Target sequence, a bacterial pyridoxal phosphate homeostasis protein: MVDIATNLQRVRERIAAAAERVGRDPAEVTLVAVTKTHPPEVIRAAYELGLRHFGENRVEEAAGKVGELPEDITWHMVGHLQSRKAAPAVDLFDIVHSVDRVKLARRLDRFCAARDRTMPVLLEVNVSGEASKYGFPIADRDTLEAAIAEILTLPHVRIEGLMTMAPIVADPEDARPVFRGLRELRDALATRFPQVEWRHLSMGMTDDFEVAIEEGATIVRIGRAIFGPRGTR

Starting binder, a nanobody (VHH): EVQLVESGGGLVQPGGSLTLSCAASGSTSSIKAMAWYRQAPGKKRELVAGIRTVGSANYMDSVKGRFTISRDNAKNSVYLQMNSLRAEDTAVYYCAAITPGIPLRQYWGQGTLVTVSS

Predicted starting complex, target first:
């Protein structure tokens, strides 16, 4: 039996301790509770504990949940988003973390334009090469910068930062170079594109979020530490 | 940048009905949802009912079957039909417009008092 209240309290304490170790205000870190495989009643229990940020990996799964849950939830698309699902994603999500190609940004722009809204996006960067097949390769700076320049011409998409996935490692300290690499990339891009408000670094998950916070994470994406192992519920 | 004008509150006997209205003006095209919250004396403000621009309505458990939220997108307005009112429904009711952002931005009306008393 999963005690979400106790788990959430422990996660919040760990976030605060990690932020304090590096002189950051814990309020600078947004906890996104990852809800894949969990039904609406579990999500509502977390909502009643004060959570307002939830993340989903798949558009179809989110479509079955979002409409059944309170309207003051901020929904984060944190999984890979196929271009053909851009329209339903615009209807369901408040921010997309997983933009890794111009084609996706153009489709988000088109469907946002039709709804007279703007979609905040984070650009997904592949820092390690090992953790994912998705993301702009960090080693190909020219491609990334060209994509940013093109996305900046889109009036209904707003770049607000970067996202990355770290590899699975036995020691969370081994993920530190990935998180540092993303922060340093954000800093370099802020000099190159000062018109963008580079507000967010979405990095760090259940096994490595403290290290990510120490390296400057502003959004951590935590599932198992709150809800228990996937498939046990 | 979104302004909300509420109306319809008042004194009503248990078992009675009221309709609350809320009209949004200003930058209304960005609104993702409109909602009614309430705050009773000594209690925290709580979401009573909400409706997305695209999507279904949601209700807190204690009002399901008694309250109905509806919207008129052309007028950027929402309504809360409250039937079978009980003393515990006594509260200040606030209309809210919810707009995208991280965190979401909420715009609030001034509130309208509903008193359910015999």
């Amino acid at each position: 039996m999963v005690d979400i209240a106790t788990n959430l309290q422990r996660v919040r304490e760990r976030i605060a301790a990690a932020a304090e170790r590096v002189g950051r205000d814990p309020a600078e870190v947004t906890l996104v509770a990852v809800t894949k495989t969990h039904p609406p009643e579990v999500i509502r229990a977390a909502y009643e504990l004060g959570l307002r940020h939830f993340g989903e990996n798949r558009v179809e799964e989110a479509a079955g949940k979002v409409g059944e849950l309170p309207e003051d939830i901020t929904w984060h698309m944190v999984g890979h988003l196929q271009s053909r699902k851009a329209a339903p994603a615009v209807d369901l999500f408040d921010i997309v973390h997983s933009v890794d190609r111009v084609k996706l940004a153009r489709r988000l722009d088109r469907f946002c334009a039709a709804r007279d809204r703007t979609m905040p996006v984070l650009l997904e960067v592949n820092v390690s090469g090992e953790a994912s097949k998705y993301g702009f390769p960090i080693a190909d700076r020219d491609t990334l910068e060209a994509a940013i320049a093109e996305i900046l011409t889109l009036p209904h998409v707003r770049i607000e930062g970067l996202m990355t996935m770290a590899p699975i490692v036995a020691d969370p300290e081994d993920a530190r170079p990935v998180f540092r690499g993303l922060r340093e990339l954000r800093d370099a891009l802020a000099t190159r594109f000062p018109q963008v408000e580079w507000r967010h670094l979405s990095m760090g998950m259940t096994d490595d979020f403290e290290v990510a916070i120490e390296e400057g994470a502003t959004i951590v994406r935590i599932g198992r530490a709150i809800f228990g192992p996937r498939g046990t519920r | 940048e979104v302004q909300l004008v509420e109306s319809g509150g008042g004194l009503v006997q248990p078992g009675g009905s009221l309709t609350l209205s809320c009209a949004a003006s200003g930058s209304t095209s960005s609104i993702k949802a409109m909602a009614w919250y309430r705050q009773a004396p000594g209690k925290k403000r709580e979401l009573v009912a909400g409706i997305r621009t695209v999507g279904s309505a949601n209700y807190m458990d204690s009002v399901k079957g008694r309250f109905t939220i509806s919207r008129d997108n052309a007028k950027n307005s929402v309504y809360l039909q409250m039937n079978s009112l009980r003393a515990e429904d006594t509260a200040v009711y606030y209309c809210a417009a919810i707009t995208p952002g991280i965190p979401l931005r909420q715009y609030w009306g001034q509130g309208t008092l509903v008193t359910v008393s015999s």

The site centers on the target loop from L69 to I73, which carries the acidic E71 and D72, and extends to target D94, I95 and neighboring strands. At the start, binder K32 in CDR1 forms a salt bridge with target D94. Binder R52 and N58 in CDR2 hydrogen-bond along the target stretch from V66 to E71, while I98, I102 and L104 in CDR3 supply nonpolar contacts.

All structures here are computed, and every outcome rests on scoring their interfaces rather than on measurement. Numbering is sequential along each chain and follows no antibody scheme. Every mutation is in the binder, and each variant is compared with its parent, the best design so far.

What happens with I to L at position 102, in CDR3?

Prediction: Computed binding goes up, and this variant becomes the parent. I102 rests against target I95, and its backbone bonds to target R199. Leucine gives up that bond but reaches target H76 and H200 as well as I95, while binder P100 gains contact with target R117. Moving the side chain's branch outward probably fits this patch better.

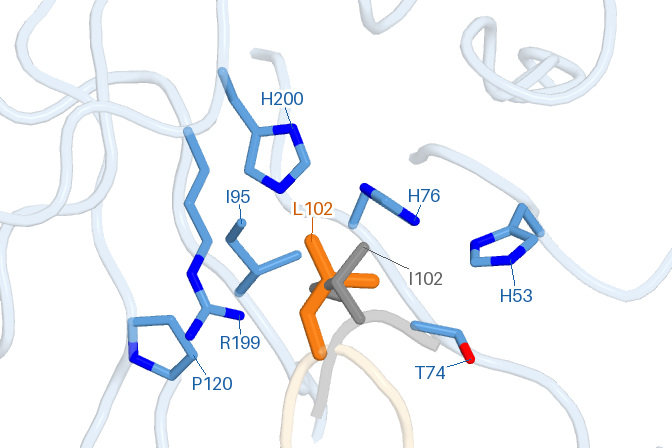
I to L at position 102, with the old side chain gray, the new one orange, and target residues including H76, I95 and H200 blue. Each close-up shows one of several predicted models, with close polar atoms joined by dashes; a bond that most other predictions lack is treated as absent in the text.

How does N to Y at position 58, in CDR2, fare?

Prediction: It is far inferior by the score. Asparagine hydrogen-bonds to target E71 and the backbone of target G67. Tyrosine trades these for a bond to target R44 and contact with L69 and P70, and binder R52 loses its bond to target P70. The ring seems to disrupt a compact polar network.

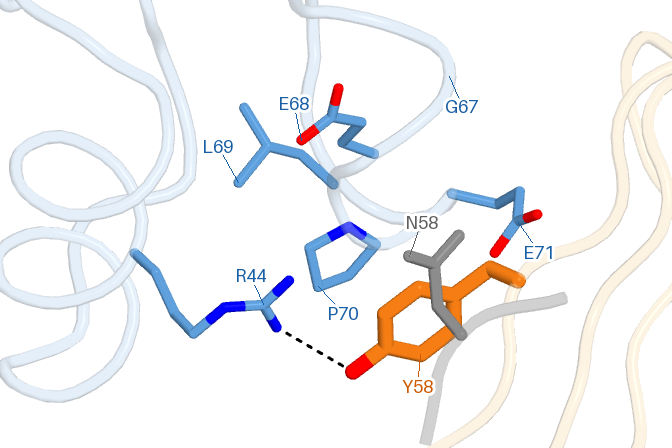
N to Y at position 58, with target R44 and G67 through E71.

What about L to Y at position 104, in CDR3?

Prediction: The result is a large predicted loss. Leucine lies against target D72, T74 and D94, whereas the tyrosine variant cannot be placed reliably on the target. The space may be too tight for a ring, though there are no dependable contacts to show it.

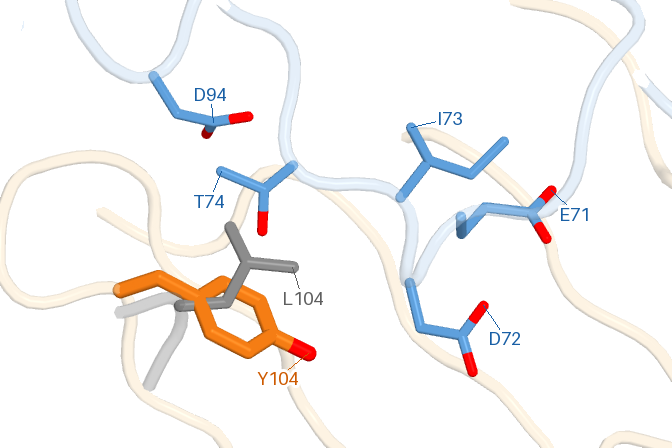
L to Y at position 104, overlaid on the parent's pose beside target D72, T74 and D94.

What does G to Y at position 101, in CDR3, do?

Prediction: Predicted affinity is lower. Glycine only grazes target T74, D94, R117 and P120, while tyrosine leans on target R158. That added contact may not repay the loss of glycine's flexibility in the loop.

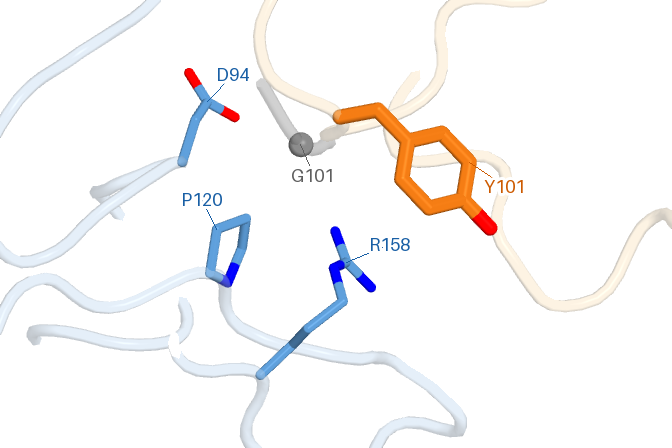
G to Y at position 101, with target D94, P120 and R158.

What follows from K to R at position 32, in CDR1?

Prediction: The mutation is predicted to stabilize the complex and is carried forward. Arginine keeps the salt bridge to target D94 and hydrogen-bonds to the target backbone at E71 and I73. Its broad guanidinium group offers more hydrogen-bond donors than lysine, which plausibly helps it engage acid and backbone together.

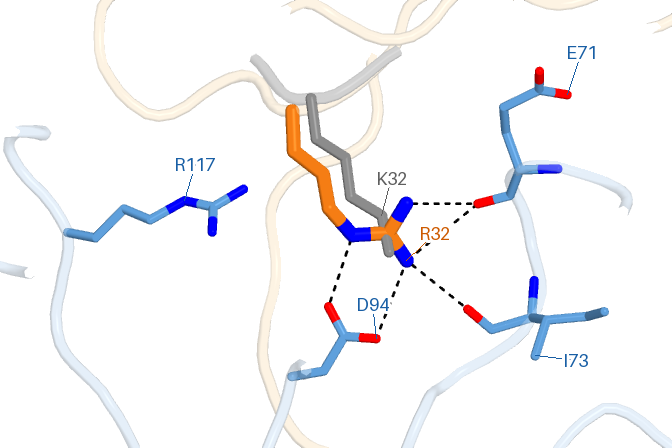
K to R at position 32, with target E71, I73 and D94.

What if A to T at position 57, in CDR2, comes with L to Y at position 102?

Prediction: The pair is superior by the score, and both mutations enter the parent. Position 57 stays at the fringe of the interface. Y102 keeps leucine's contacts with target H76, I95 and H200 and adds H53, T74, P120 and I219. Binder G101 gains a backbone bond to target D94, and binder N58 gains a bond to target R44, although CDR2 loses bonds to the target backbone at G67 and P70. A ring covering this histidine-rich, partly nonpolar patch is a plausible explanation, but neither mutation is tested alone.

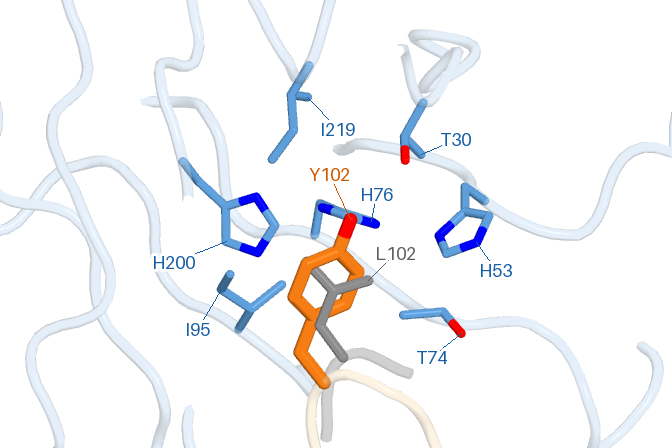
L to Y at position 102, among target H53, T74, H76, I95, H200 and I219.

How does S to Y at position 56, in CDR2, compare?

Prediction: Computed binding goes down. Both side chains sit against target G67, so the ring finds no new partner, and binder R52 loses its bond to the backbone of target L69. The extra bulk may shift CDR2.

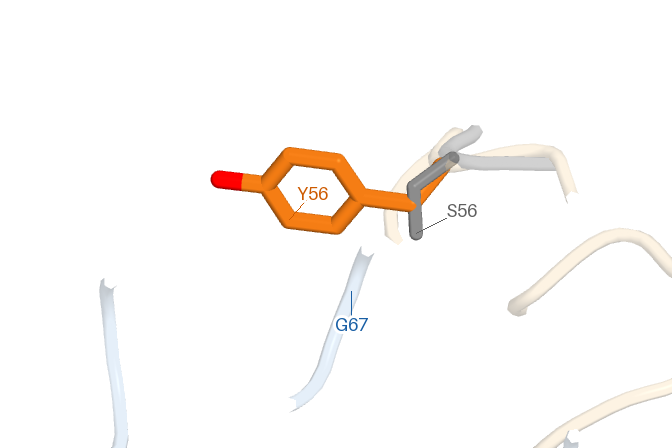
S to Y at position 56, beside target G67.

What comes of G to E at position 50, in CDR2, plus G to Q at position 101?

Prediction: Predicted affinity is much lower. In the parent, G50 just brushes target E71 and the G101 backbone bonds to target D94. The variant has no trustworthy bound arrangement. Repulsion between glutamates or strain in CDR3 could be responsible, but the two cannot be separated.

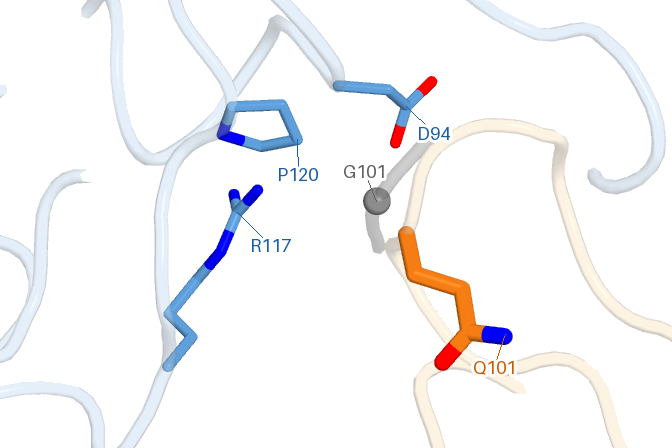
G to Q at position 101, with target D94, R117 and P120.

And N to L at position 58?

Prediction: This is predicted to destabilize the complex greatly. The parent's asparagine bonds to target R44 and E71, while leucine merely touches target E68 and L69. The bond from binder framework residue Y37 to target D72 also disappears. Since leucine is near asparagine in size, the polar amide appears to matter.

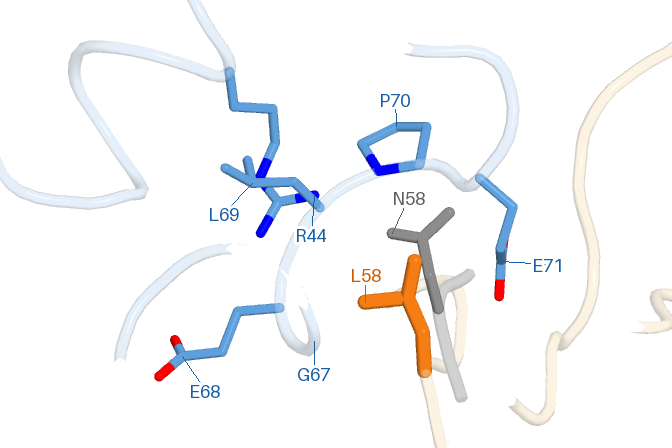
N to L at position 58, with target R44, E68, L69 and E71.

What is the effect of R to Q at position 32 together with L to Y at position 104?

Prediction: Computed binding goes down sharply, and the modelled placement is uncertain. Neutral glutamine cannot reproduce the salt bridge to target D94. However, Y104 alone already brings a large predicted loss, so the cost of Q32 is unknown.

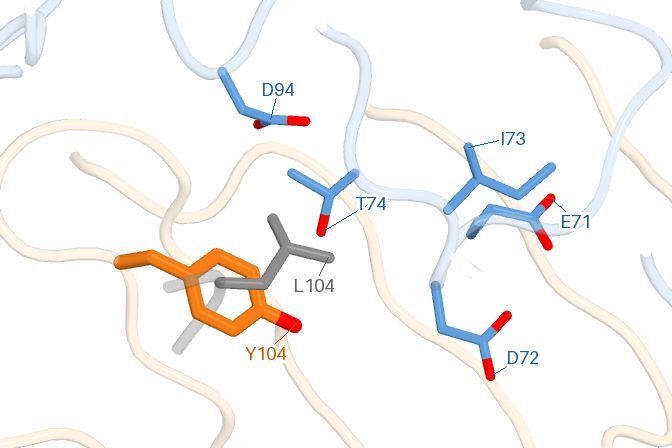
L to Y at position 104, overlaid on the parent's pose near target E71 through T74 and D94.

How does S to H at position 30, in CDR1, turn out?

Prediction: Predicted affinity is essentially unchanged, and the parent stays. Either residue only skims target R115 and D116, which suggests that this position contributes little.

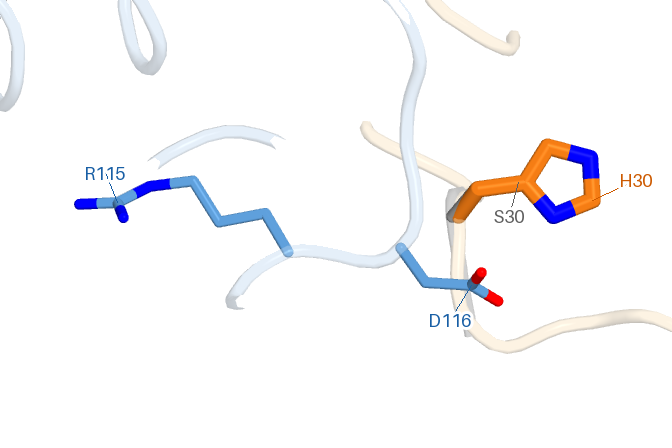
S to H at position 30, with target R115 and D116.

What if S to H at position 30 is joined by R to Y at position 52, in CDR2?

Prediction: This variant is inferior by the score. H30 remains peripheral. Y52 keeps arginine's bonds to the target backbone at V66 and L69 and adds one at P70. Binder I51 gains a backbone bond to target E71, while binder S29 loses contact with target D116. These contacts do not readily explain the decline. With H30 neutral alone, a reasonable guess is the missing positive charge beside target E71.

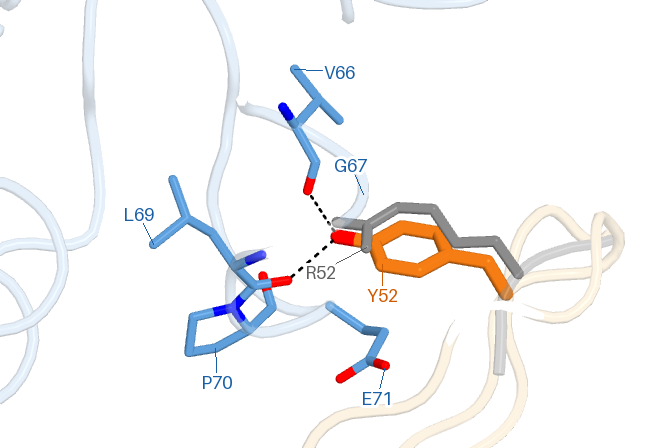
R to Y at position 52, with target V66, G67, L69, P70 and E71.

What about R to F at position 32 combined with Y to I at position 102?

Prediction: A large predicted loss follows, with no reliable model of the complex. Phenylalanine cannot form a salt bridge with target D94, and isoleucine lacks the ring that spreads across the patch around target H76. The starting design accommodates I102, which casts suspicion on F32 without isolating it.

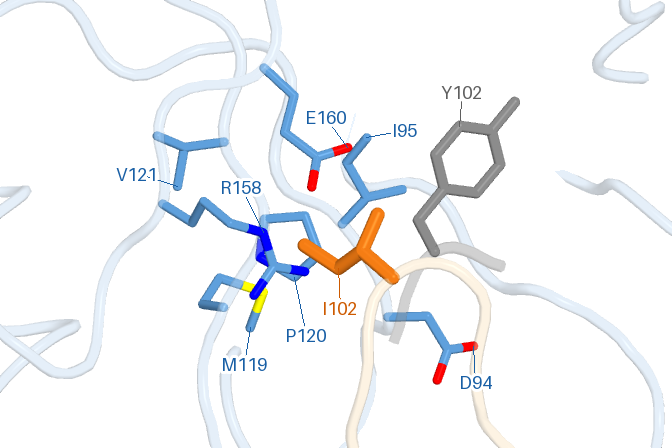
Y to I at position 102, overlaid on the parent's pose with target D94, I95, P120 and R158.

What does S to G at position 30 do?

Prediction: Computed binding holds about level, so serine is retained. Glycine, like serine, makes only faint contact with target R115 and D116. Removing this side chain seems to matter as little as enlarging it.

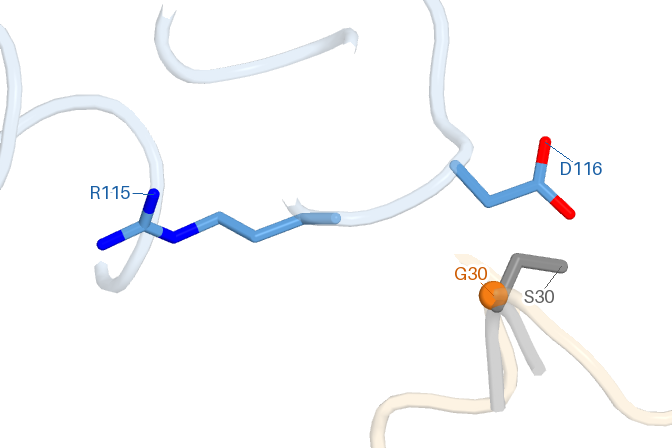
S to G at position 30, with target R115 and D116.

How does R to L at position 52 fare?

Prediction: It is far inferior by the score. Arginine's bonds to the backbone of target V66 and L69 vanish, and the nanobody is modelled in a different position, with L52 against target E184, D187 and A188. Unlike arginine or tyrosine, leucine has no side-chain hydrogen-bond donor, which may be why the original placement is lost.

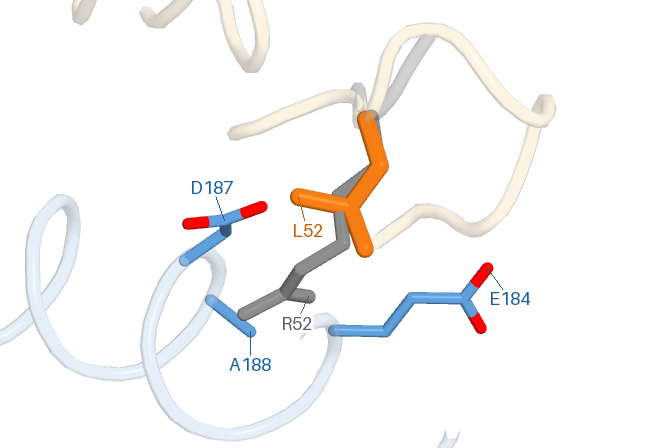
R to L at position 52, with the parent overlaid on the variant's pose near target E184, D187 and A188.

The best design overall carries K to R at position 32, A to T at position 57 and, by way of leucine, I to Y at position 102. Its predicted affinity is much higher than that of the start, and its interface is modelled with confidence.

Its sequence is: EVQLVESGGGLVQPGGSLTLSCAASGSTSSIRAMAWYRQAPGKKRELVAGIRTVGSTNYMDSVKGRFTISRDNAKNSVYLQMNSLRAEDTAVYYCAAITPGYPLRQYWGQGTLVTVSS

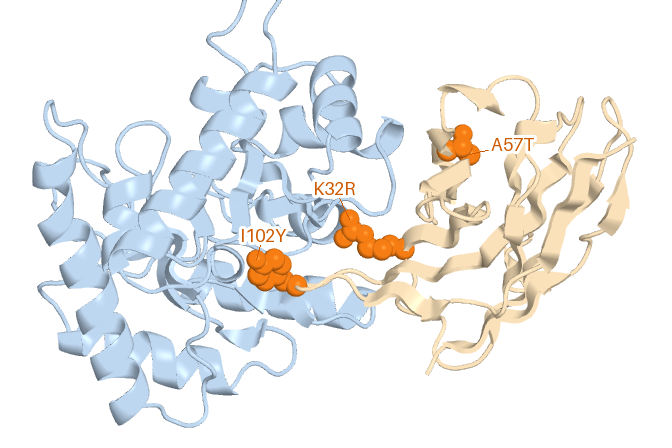
The whole final complex, with the target pale blue, the binder pale orange, and side chains that differ from the start as orange spheres.

What does this target want from a binder?

The predictions favor positive charge and hydrogen-bond donors facing the target's acids and loop backbone. On the binder, that means arginine at 32 for target D94, arginine at 52 for the backbone of target V66 and L69, and asparagine at 58 for target R44 and E71. In CDR3 they favor glycine at 101, leucine at 104, and broad coverage of the patch around target H76, I95 and H200 from position 102, where tyrosine does best in a design that also has T57. Binder position 30 tolerates both histidine and glycine.

The predictions argue against tyrosine at binder positions 56, 101 and 104, against leucine or tyrosine at 52 and 58, and against the tested pairs that remove the charge at 32 or replace the glycines at 50 and 101.